# Shaping a minibinder for a MOFRL domain

A tyrosine sits on a strand of the target, a MOFRL domain-containing protein, amid a run of leucines and isoleucines. A 92-residue minibinder is modelled against this site. Every structure and every effect on binding here comes from computation, and none has been measured.

Target sequence: MTGEGRGGRCQELALSFALQVNGLNNLLLLDAGTDGTDGPTDAAGAFADGHTVIRSKRAGIDALNMLLENDSYSFFKEIDDLFITGPTGANVMDIYILLISD

Starting binder: SVEALVELLRELAGPDAGEPVLYDADDYRDDDGNVSIPVRDADGEVVVRIELRRLSPTRDQEVLRLRWPDGSWREIPARDVPRYRYVAVILA

The two are predicted to dock like this:
Amino acid sequence: MTGEGRGGRCQELALSFALQVNGLNNLLLLDAGTDGTDGPTDAAGAFADGHTVIRSKRAGIDALNMLLENDSYSFFKEIDDLFITGPTGANVMDIYILLISD
Amino acid sequence: SVEALVELLRELAGPDAGEPVLYDADDYRDDDGNVSIPVRDADGEVVVRIELRRLSPTRDQEVLRLRWPDGSWREIPARDVPRYRYVAVILA
């Protein structure tokens, strides 16, 4: 870890993805730990799309800086894109789901 | 392209993640237009079902629902995309 923020692998991947697809339409990433947790957080994961970074700018936060500080939890919480399920009881693994429209 | 987006996801997921599985949602669509995709782990067990459900007969807009094996589920509100065609899944 290179920063002092909060997050987990799923939340960090979602933020990295959002930065790379900024401006693209018609897609949605949802990634999550199937047991309902991602790192030391109360979130299972996060949502990202081609407007995630745009929404973050409107909220006054810097997506790249928050990724570099490993503070993806606060990033997605501020724009209301955390995926929160509570504990699920399922096996511990990560699932990455990318939906694409025509 | 779909292929480029799947490649990006694979690169971000890293070398320890499983191979992407690409689903054509139309292959899983029932007579009512609803989609249900069983995502399976390496042992063949369903870990989650990915469901795409229409909001109403008069709207061309889908809601994402994840359904766990115990029957519980979470619904993700529509993101103003009329219809998803492809679903790529990586288990890690």

That tyrosine is the target's Tyr96. The binder's last strand, from Arg85 to Ala92, pairs with the target strand from Asp94 to Ile100 through backbone hydrogen bonds. The binder's helix lies against target Phe17, Tyr96 and Leu98, while its sheet covers target Phe83, Ile97 and Leu99.

Each mutant changes the binder and is compared with the template, meaning the best design so far. The starting binder is the first template.

## The pairing strand and its neighbours

Is the mutant with isoleucine 50 to valine and arginine 83 to alanine predicted to strengthen or weaken binding?

Prediction: Neither; binding stays about the same. Valine is a carbon shorter but still reaches target Ile97. The binder's Arg83 only grazes target Ser101 and Asp102, so alanine probably gives up little.

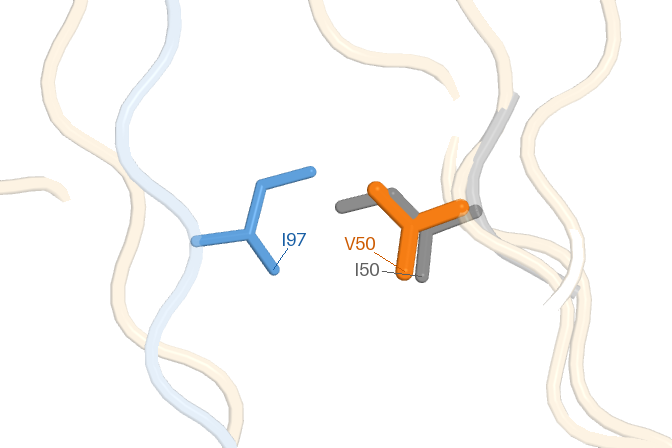
Isoleucine 50 to valine beside target Ile97, with the old side chain gray, the new one orange and the target's residues blue. The close-ups each come from a single predicted structure, whose polar contacts are dashed; the description keeps to bonds found in a majority of the models.

Where does tyrosine 84 to tryptophan, with isoleucine 90 to histidine, land relative to the template?

Prediction: Below it. The larger ring keeps target Leu28, Leu99 and Ile100 and adds Asn26, Leu27 and Ser101. Histidine retains the backbone bond and packing with target Tyr96, but binder Ala92 leaves that ring and Leu9 leaves target Leu98. Either mutation could be responsible.

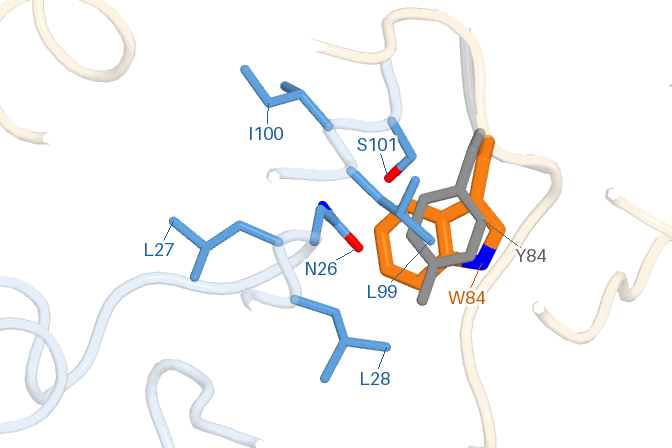
Tyrosine 84 to tryptophan, with target Asn26, Leu27, Leu28, Leu99, Ile100 and Ser101.

Is leucine 9 to glycine, with arginine 85 to methionine, likely to strengthen binding?

Prediction: No, it probably weakens it. Glycine gives up the leucine's packing against target Tyr96 and Leu98, and it also tends to destabilize helices. Methionine keeps the backbone bond to target Ile100 but removes a positive charge near Asp102. Both changes may cost something.

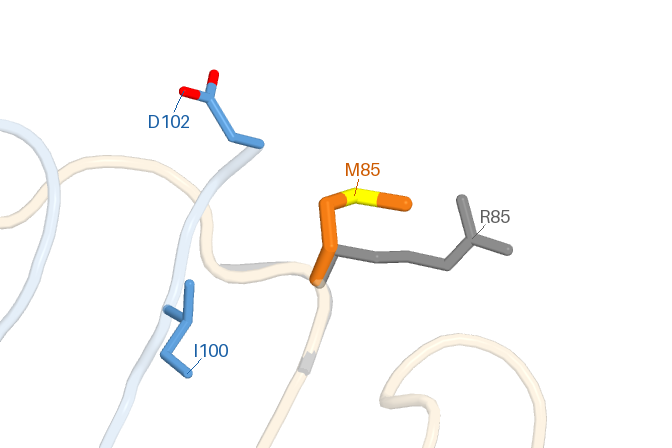
Arginine 85 to methionine, with target Ile100 and Asp102.

Is isoleucine 50 to valine, with leucine 91 to methionine, predicted to strengthen or weaken binding?

Prediction: Neither. Valine again meets target Ile97, and methionine takes over the leucine's contacts with target Met93 and Ile95. These greasy side chains seem interchangeable here.

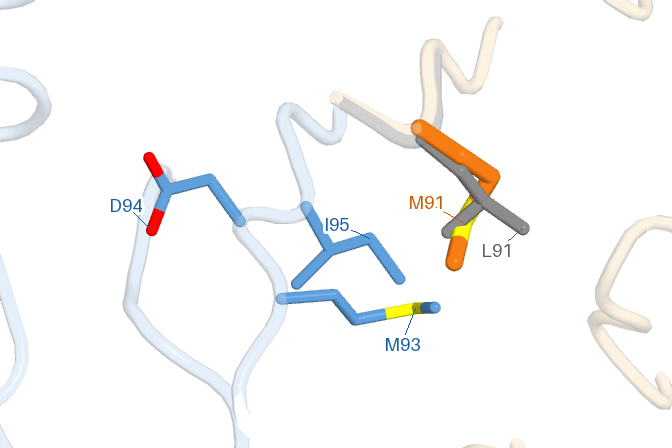
Leucine 91 to methionine, with target Met93, Asp94 and Ile95.

Where does the mutant with valine 87 to leucine and isoleucine 90 to methionine land?

Prediction: On par with the template. Leucine settles against target Leu99, which valine only brushes, and methionine stays on target Tyr96. Binder Leu9 and Ala92 lose the same contacts as in the histidine mutant, so those losses alone seem not to explain that earlier decline.

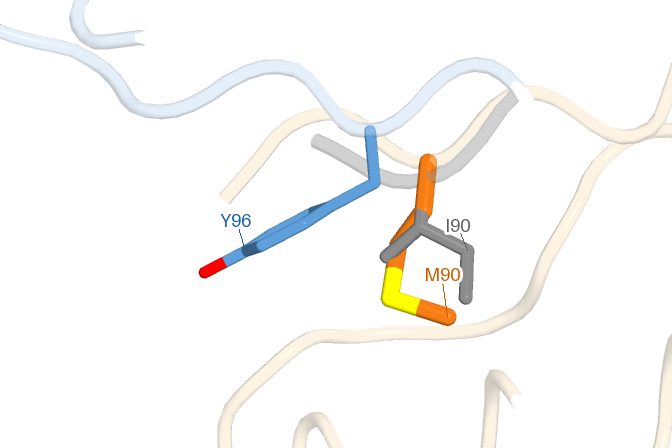
Isoleucine 90 to methionine beside target Tyr96.

Is isoleucine 76 to tyrosine, with alanine 92 to phenylalanine, likely to strengthen binding?

Prediction: No, weaker binding is expected. Tyrosine keeps target Phe47 and Phe83 but loses Leu30. Phenylalanine preserves alanine's backbone bond to target Asp94 and its Tyr96 contact, and now rests against the charged Arg9 and Asp94 of the target. One ring or both may fit poorly.

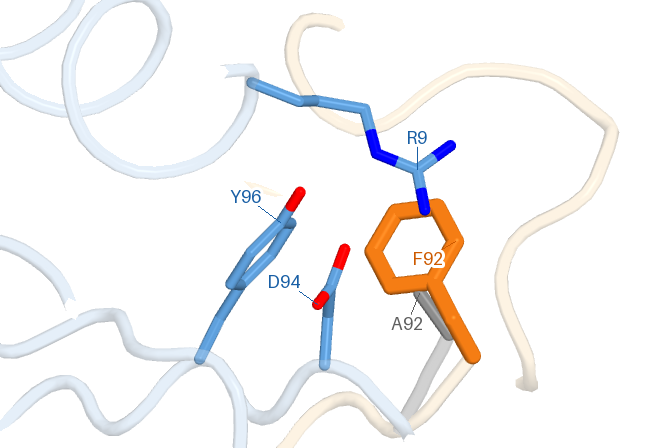
Alanine 92 to phenylalanine, with target Arg9, Asp94 and Tyr96.

Are leucine 12 to methionine and arginine 85 to lysine predicted to strengthen or weaken binding?

Prediction: Neither; it barely moves. Methionine covers target Leu13, Ser16 and Phe17 just as leucine does. Lysine keeps the positive charge and the backbone bond to target Ile100, and lies against Asp102. Both mutations conserve the local chemistry.

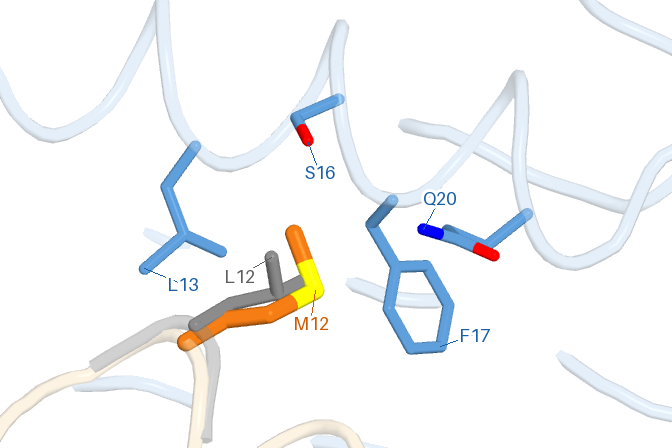
Leucine 12 to methionine, with target Leu13, Ser16, Phe17 and Gln20.

Where does valine 87 to isoleucine, with alanine 88 to valine, land against the template?

Prediction: Level with it. Isoleucine reaches target Leu99 more fully than the original valine, and position 88 keeps its backbone bond to target Leu98. Both new residues branch close to the backbone, which suits a strand and may explain the tolerance.

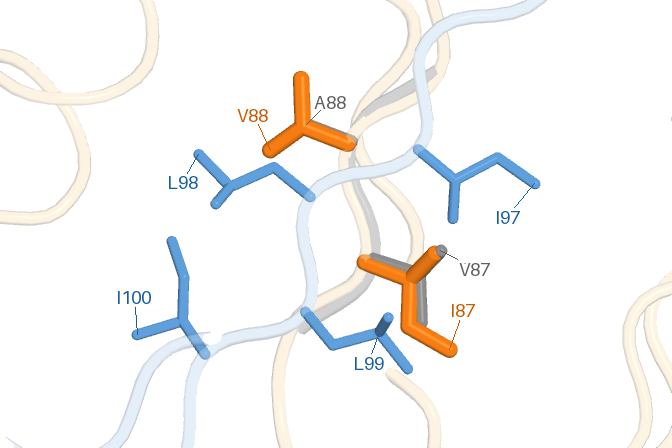
Valine 87 to isoleucine and alanine 88 to valine, with target Ile97, Leu98, Leu99 and Ile100.

Is isoleucine 76 to threonine, with leucine 91 to phenylalanine, likely to strengthen binding?

Prediction: No, it is probably neutral. The smaller, polar threonine keeps target Phe47 but drops Leu30 and Phe83, while phenylalanine stays on target Met93 and Ile95. Since Leu30 can be lost here without evident harm, that loss is a poor explanation for the result with tyrosine 76.

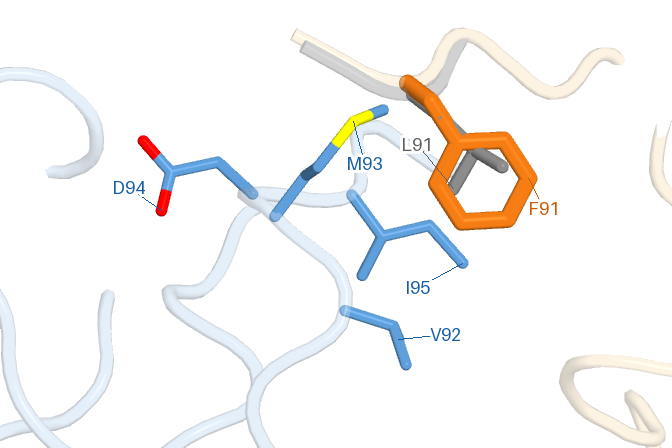
Leucine 91 to phenylalanine, with target Val92, Met93, Asp94 and Ile95.

## Across the sheet and its edges

Is arginine 59 to glutamate, with tryptophan 68 to phenylalanine, predicted to strengthen or weaken binding?

Prediction: Neither. The charge reversal falls at a position with no lasting target contact. Phenylalanine rests on target Thr88 as tryptophan does, suggesting that the larger ring system is dispensable.

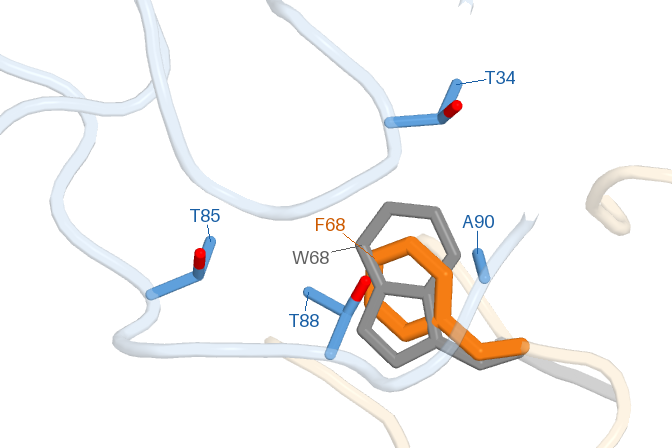
Tryptophan 68 to phenylalanine, with target Thr34, Thr85, Thr88 and Ala90.

Where does the mutant with alanine 13 to methionine and valine 47 to methionine land?

Prediction: On par with the template. Methionine 13 keeps target Tyr96 and adds Leu13, but lacks alanine's backbone hydrogen bond to target Arg9. Methionine 47 remains on target Met93. Binder Ile90 and Ala92 stop packing against Tyr96, so gains and losses may cancel.

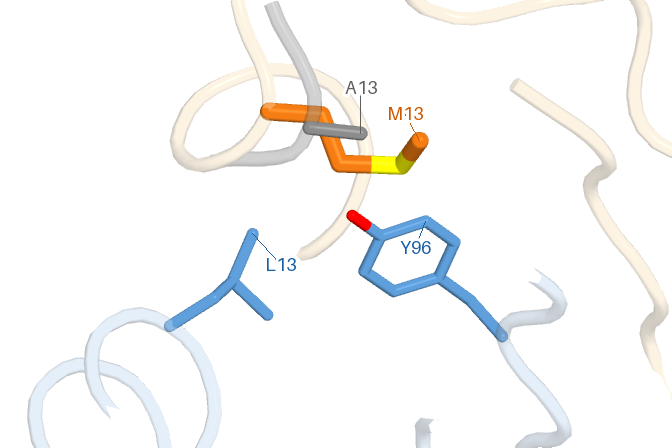
Alanine 13 to methionine, with target Leu13 and Tyr96.

Is arginine 85 to leucine, with isoleucine 90 to leucine, likely to strengthen binding?

Prediction: No, it probably weakens it. The backbone bonds to target Ile100 and Tyr96 survive, as does packing on Tyr96. Leucine 85, however, puts an uncharged, greasy group against target Asp102. Both mutants lacking a positive charge at 85 fare worse while the lysine mutant holds level, though each carries a second mutation.

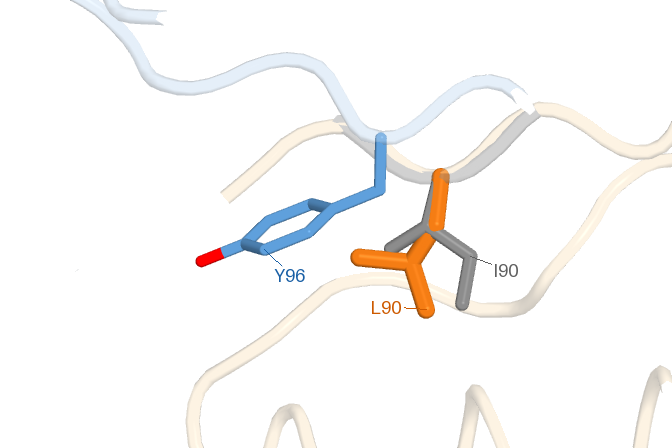
Isoleucine 90 to leucine beside target Tyr96.

Is glutamate 62 to phenylalanine, with tryptophan 68 to leucine, predicted to strengthen or weaken binding?

Prediction: Strengthen it, and this mutant becomes the template. Leucine keeps target Thr88 and adds Thr34, while position 62 has no stable target contact before or after. Binder Val48 gains target Ile95 and Arg85 forms a salt bridge with target Asp102, although binder Arg74 lets go of target Phe83 and Thr85. The smaller leucine may let the sheet resettle, but neither mutation is tested alone.

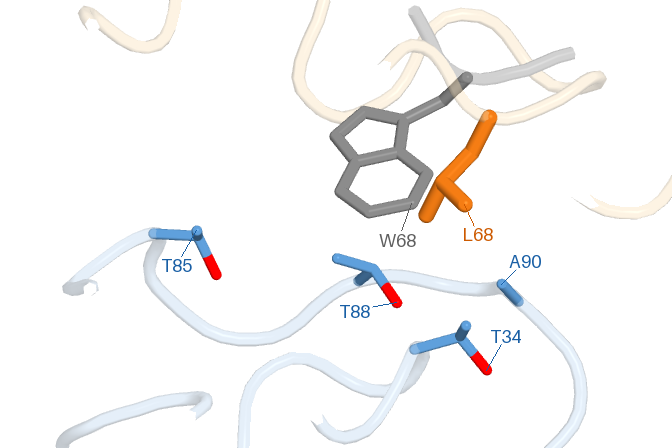
Tryptophan 68 to leucine, with target Thr34, Thr85, Thr88 and Ala90.

Where does leucine 12 to phenylalanine, with isoleucine 76 to threonine, land relative to the new template?

Prediction: About level. The ring keeps target Leu13, Ser16 and Phe17 and extends to Gln20. Isoleucine 76 lies on target Phe83 and Thr85 in this template, and threonine keeps only Phe83. Both positions appear to allow some variation in size.

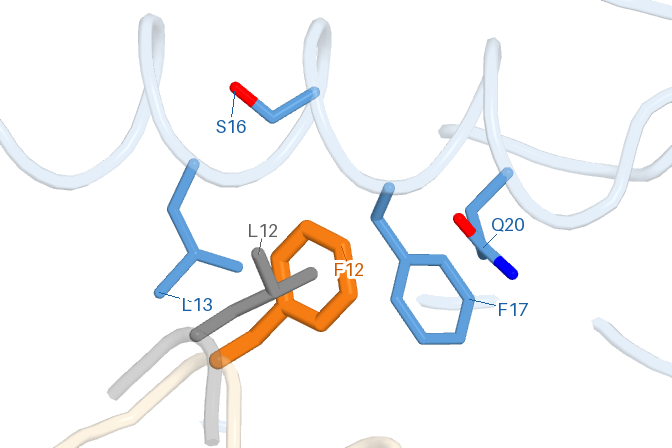
Leucine 12 to phenylalanine, with target Leu13, Ser16, Phe17 and Gln20.

Is isoleucine 50 to valine, with leucine 66 to glutamate, likely to strengthen binding?

Prediction: No, little change is expected. Valine holds target Ile97. Position 66 leaves the greasy target residues Leu30, Phe83 and Ile97, and glutamate instead meets Thr34 and Ala90 and hydrogen-bonds to Thr88. Binder Phe62 moves onto target Leu28, Leu30 and Ile97, perhaps making up for the missing leucine.

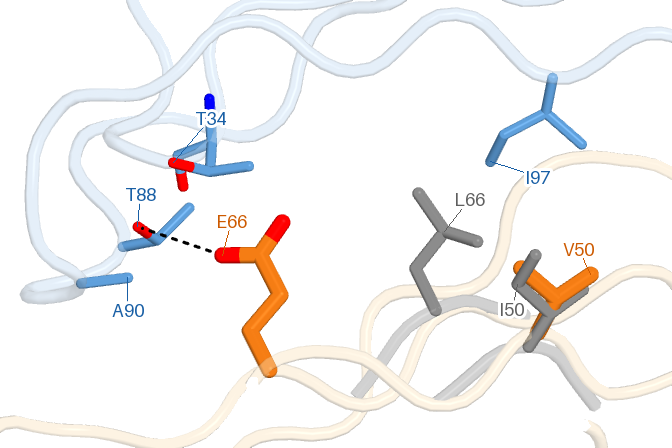
Leucine 66 to glutamate and isoleucine 50 to valine, with the old binder laid onto the new pose beside target Thr34, Thr88, Ala90 and Ile97.

## The face of the helix

Is leucine 9 to tyrosine, with valine 81 to isoleucine, predicted to strengthen or weaken binding?

Prediction: Weaken it. Tyrosine keeps target Tyr96 and Leu98, adds Leu13, Phe17, Leu29 and Ile97, and hydrogen-bonds to Asp31 and the Ile97 backbone. Isoleucine firms up a faint contact with target Leu28. These gains do not explain the decline, though crowding is possible, since binder Leu12 loses target Leu13.

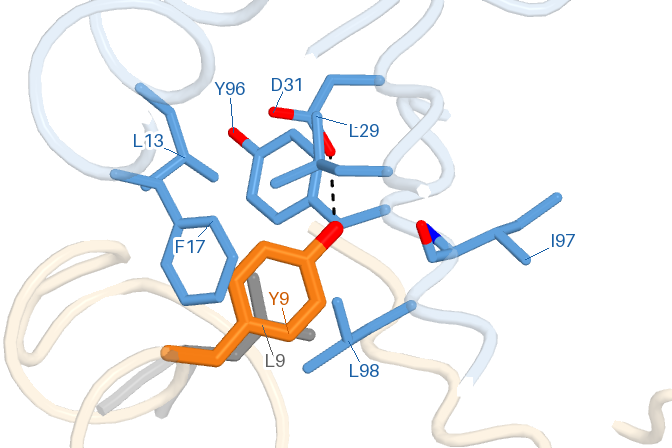
Leucine 9 to tyrosine, with target Leu13, Phe17, Leu29, Asp31, Tyr96, Ile97 and Leu98.

Where does the mutant with leucine 5 to aspartate and serine 56 to threonine land?

Prediction: Above the template, which it replaces. Aspartate keeps the leucine's contacts with target Leu27 and Ile100 and adds a hydrogen bond to Asn26. Position 56 stays clear of the target. Binder Phe62 now lies on target Leu30, Ile97 and Leu99, while binder Leu9 leaves target Tyr96. The hydrogen bond and the seated ring may both help, but the mutations' separate shares are unknown.

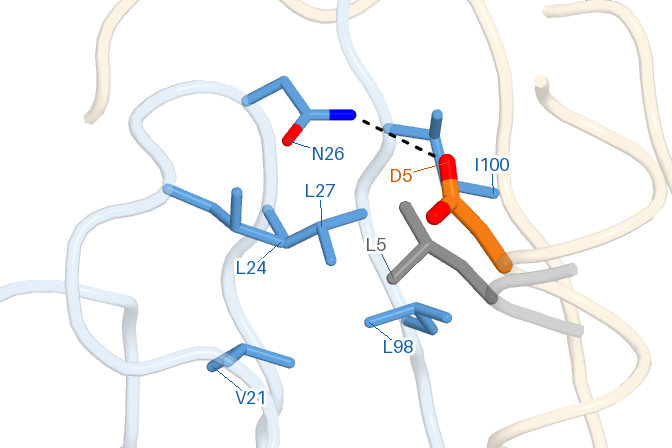
Leucine 5 to aspartate, with target Val21, Leu24, Asn26, Leu27, Leu98 and Ile100.

Is leucine 8 to methionine, with leucine 66 to phenylalanine, likely to strengthen binding?

Prediction: No, it is probably neutral, and the template stays. Methionine keeps target Phe17 and Gln20 and adds Val21. Leucine 66 sits on target Thr34, Thr88 and Ala90 in this template, and phenylalanine keeps only the threonines. These look like minor trades.

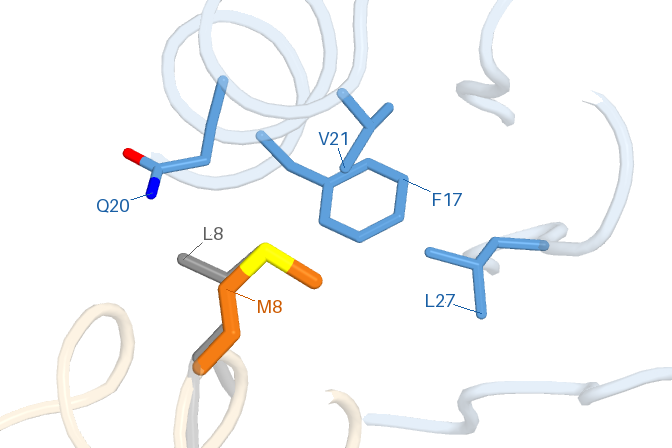
Leucine 8 to methionine, with target Phe17, Gln20, Val21 and Leu27.

## What this target wants

The best design carries leucine 5 to aspartate, serine 56 to threonine, glutamate 62 to phenylalanine and tryptophan 68 to leucine. It is predicted to bind far better than the starting binder, with a confidently modelled interface.

Final binder: SVEADVELLRELAGPDAGEPVLYDADDYRDDDGNVSIPVRDADGEVVVRIELRRLTPTRDQFVLRLRLPDGSWREIPARDVPRYRYVAVILA

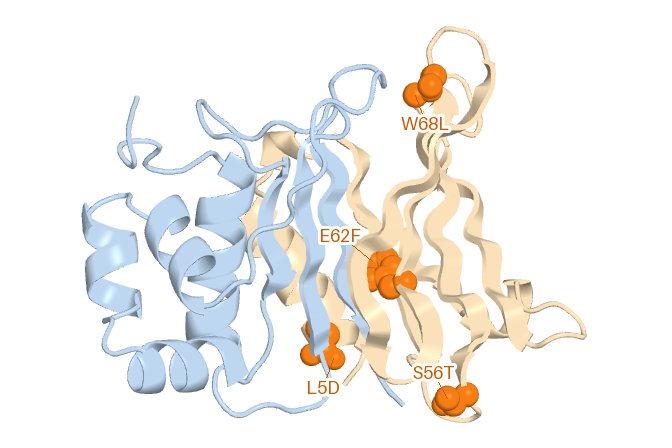
The final complex, with the target pale blue, the binder pale orange and the side chains that differ from the start as orange spheres.

The predictions favor a binder strand that pairs with the backbone of target Asp94, Tyr96, Leu98 and Ile100, with hydrophobic side chains at binder positions 87, 89, 90 and 91. A positive charge at binder position 85 appears to suit target Asp102.

On the sheet, they favor greasy cover for target Leu30, Ile97 and Leu99, supplied by binder Phe62 with help from Ile50, Leu64 and Val87. Binder Leu68 suits the target loop around Thr88 to Ala90. On the helix, they favor hydrophobic residues at 8 and 12 against target Phe17, leucine at 9 against target Leu98, and aspartate at 5 within reach of target Asn26.

The changes to avoid, each seen only as part of a pair, are glycine or tyrosine at binder position 9, an uncharged residue at 85, tryptophan 84 with histidine 90, and tyrosine 76 with phenylalanine 92. Larger side chains often touch more of this target without improving predicted binding.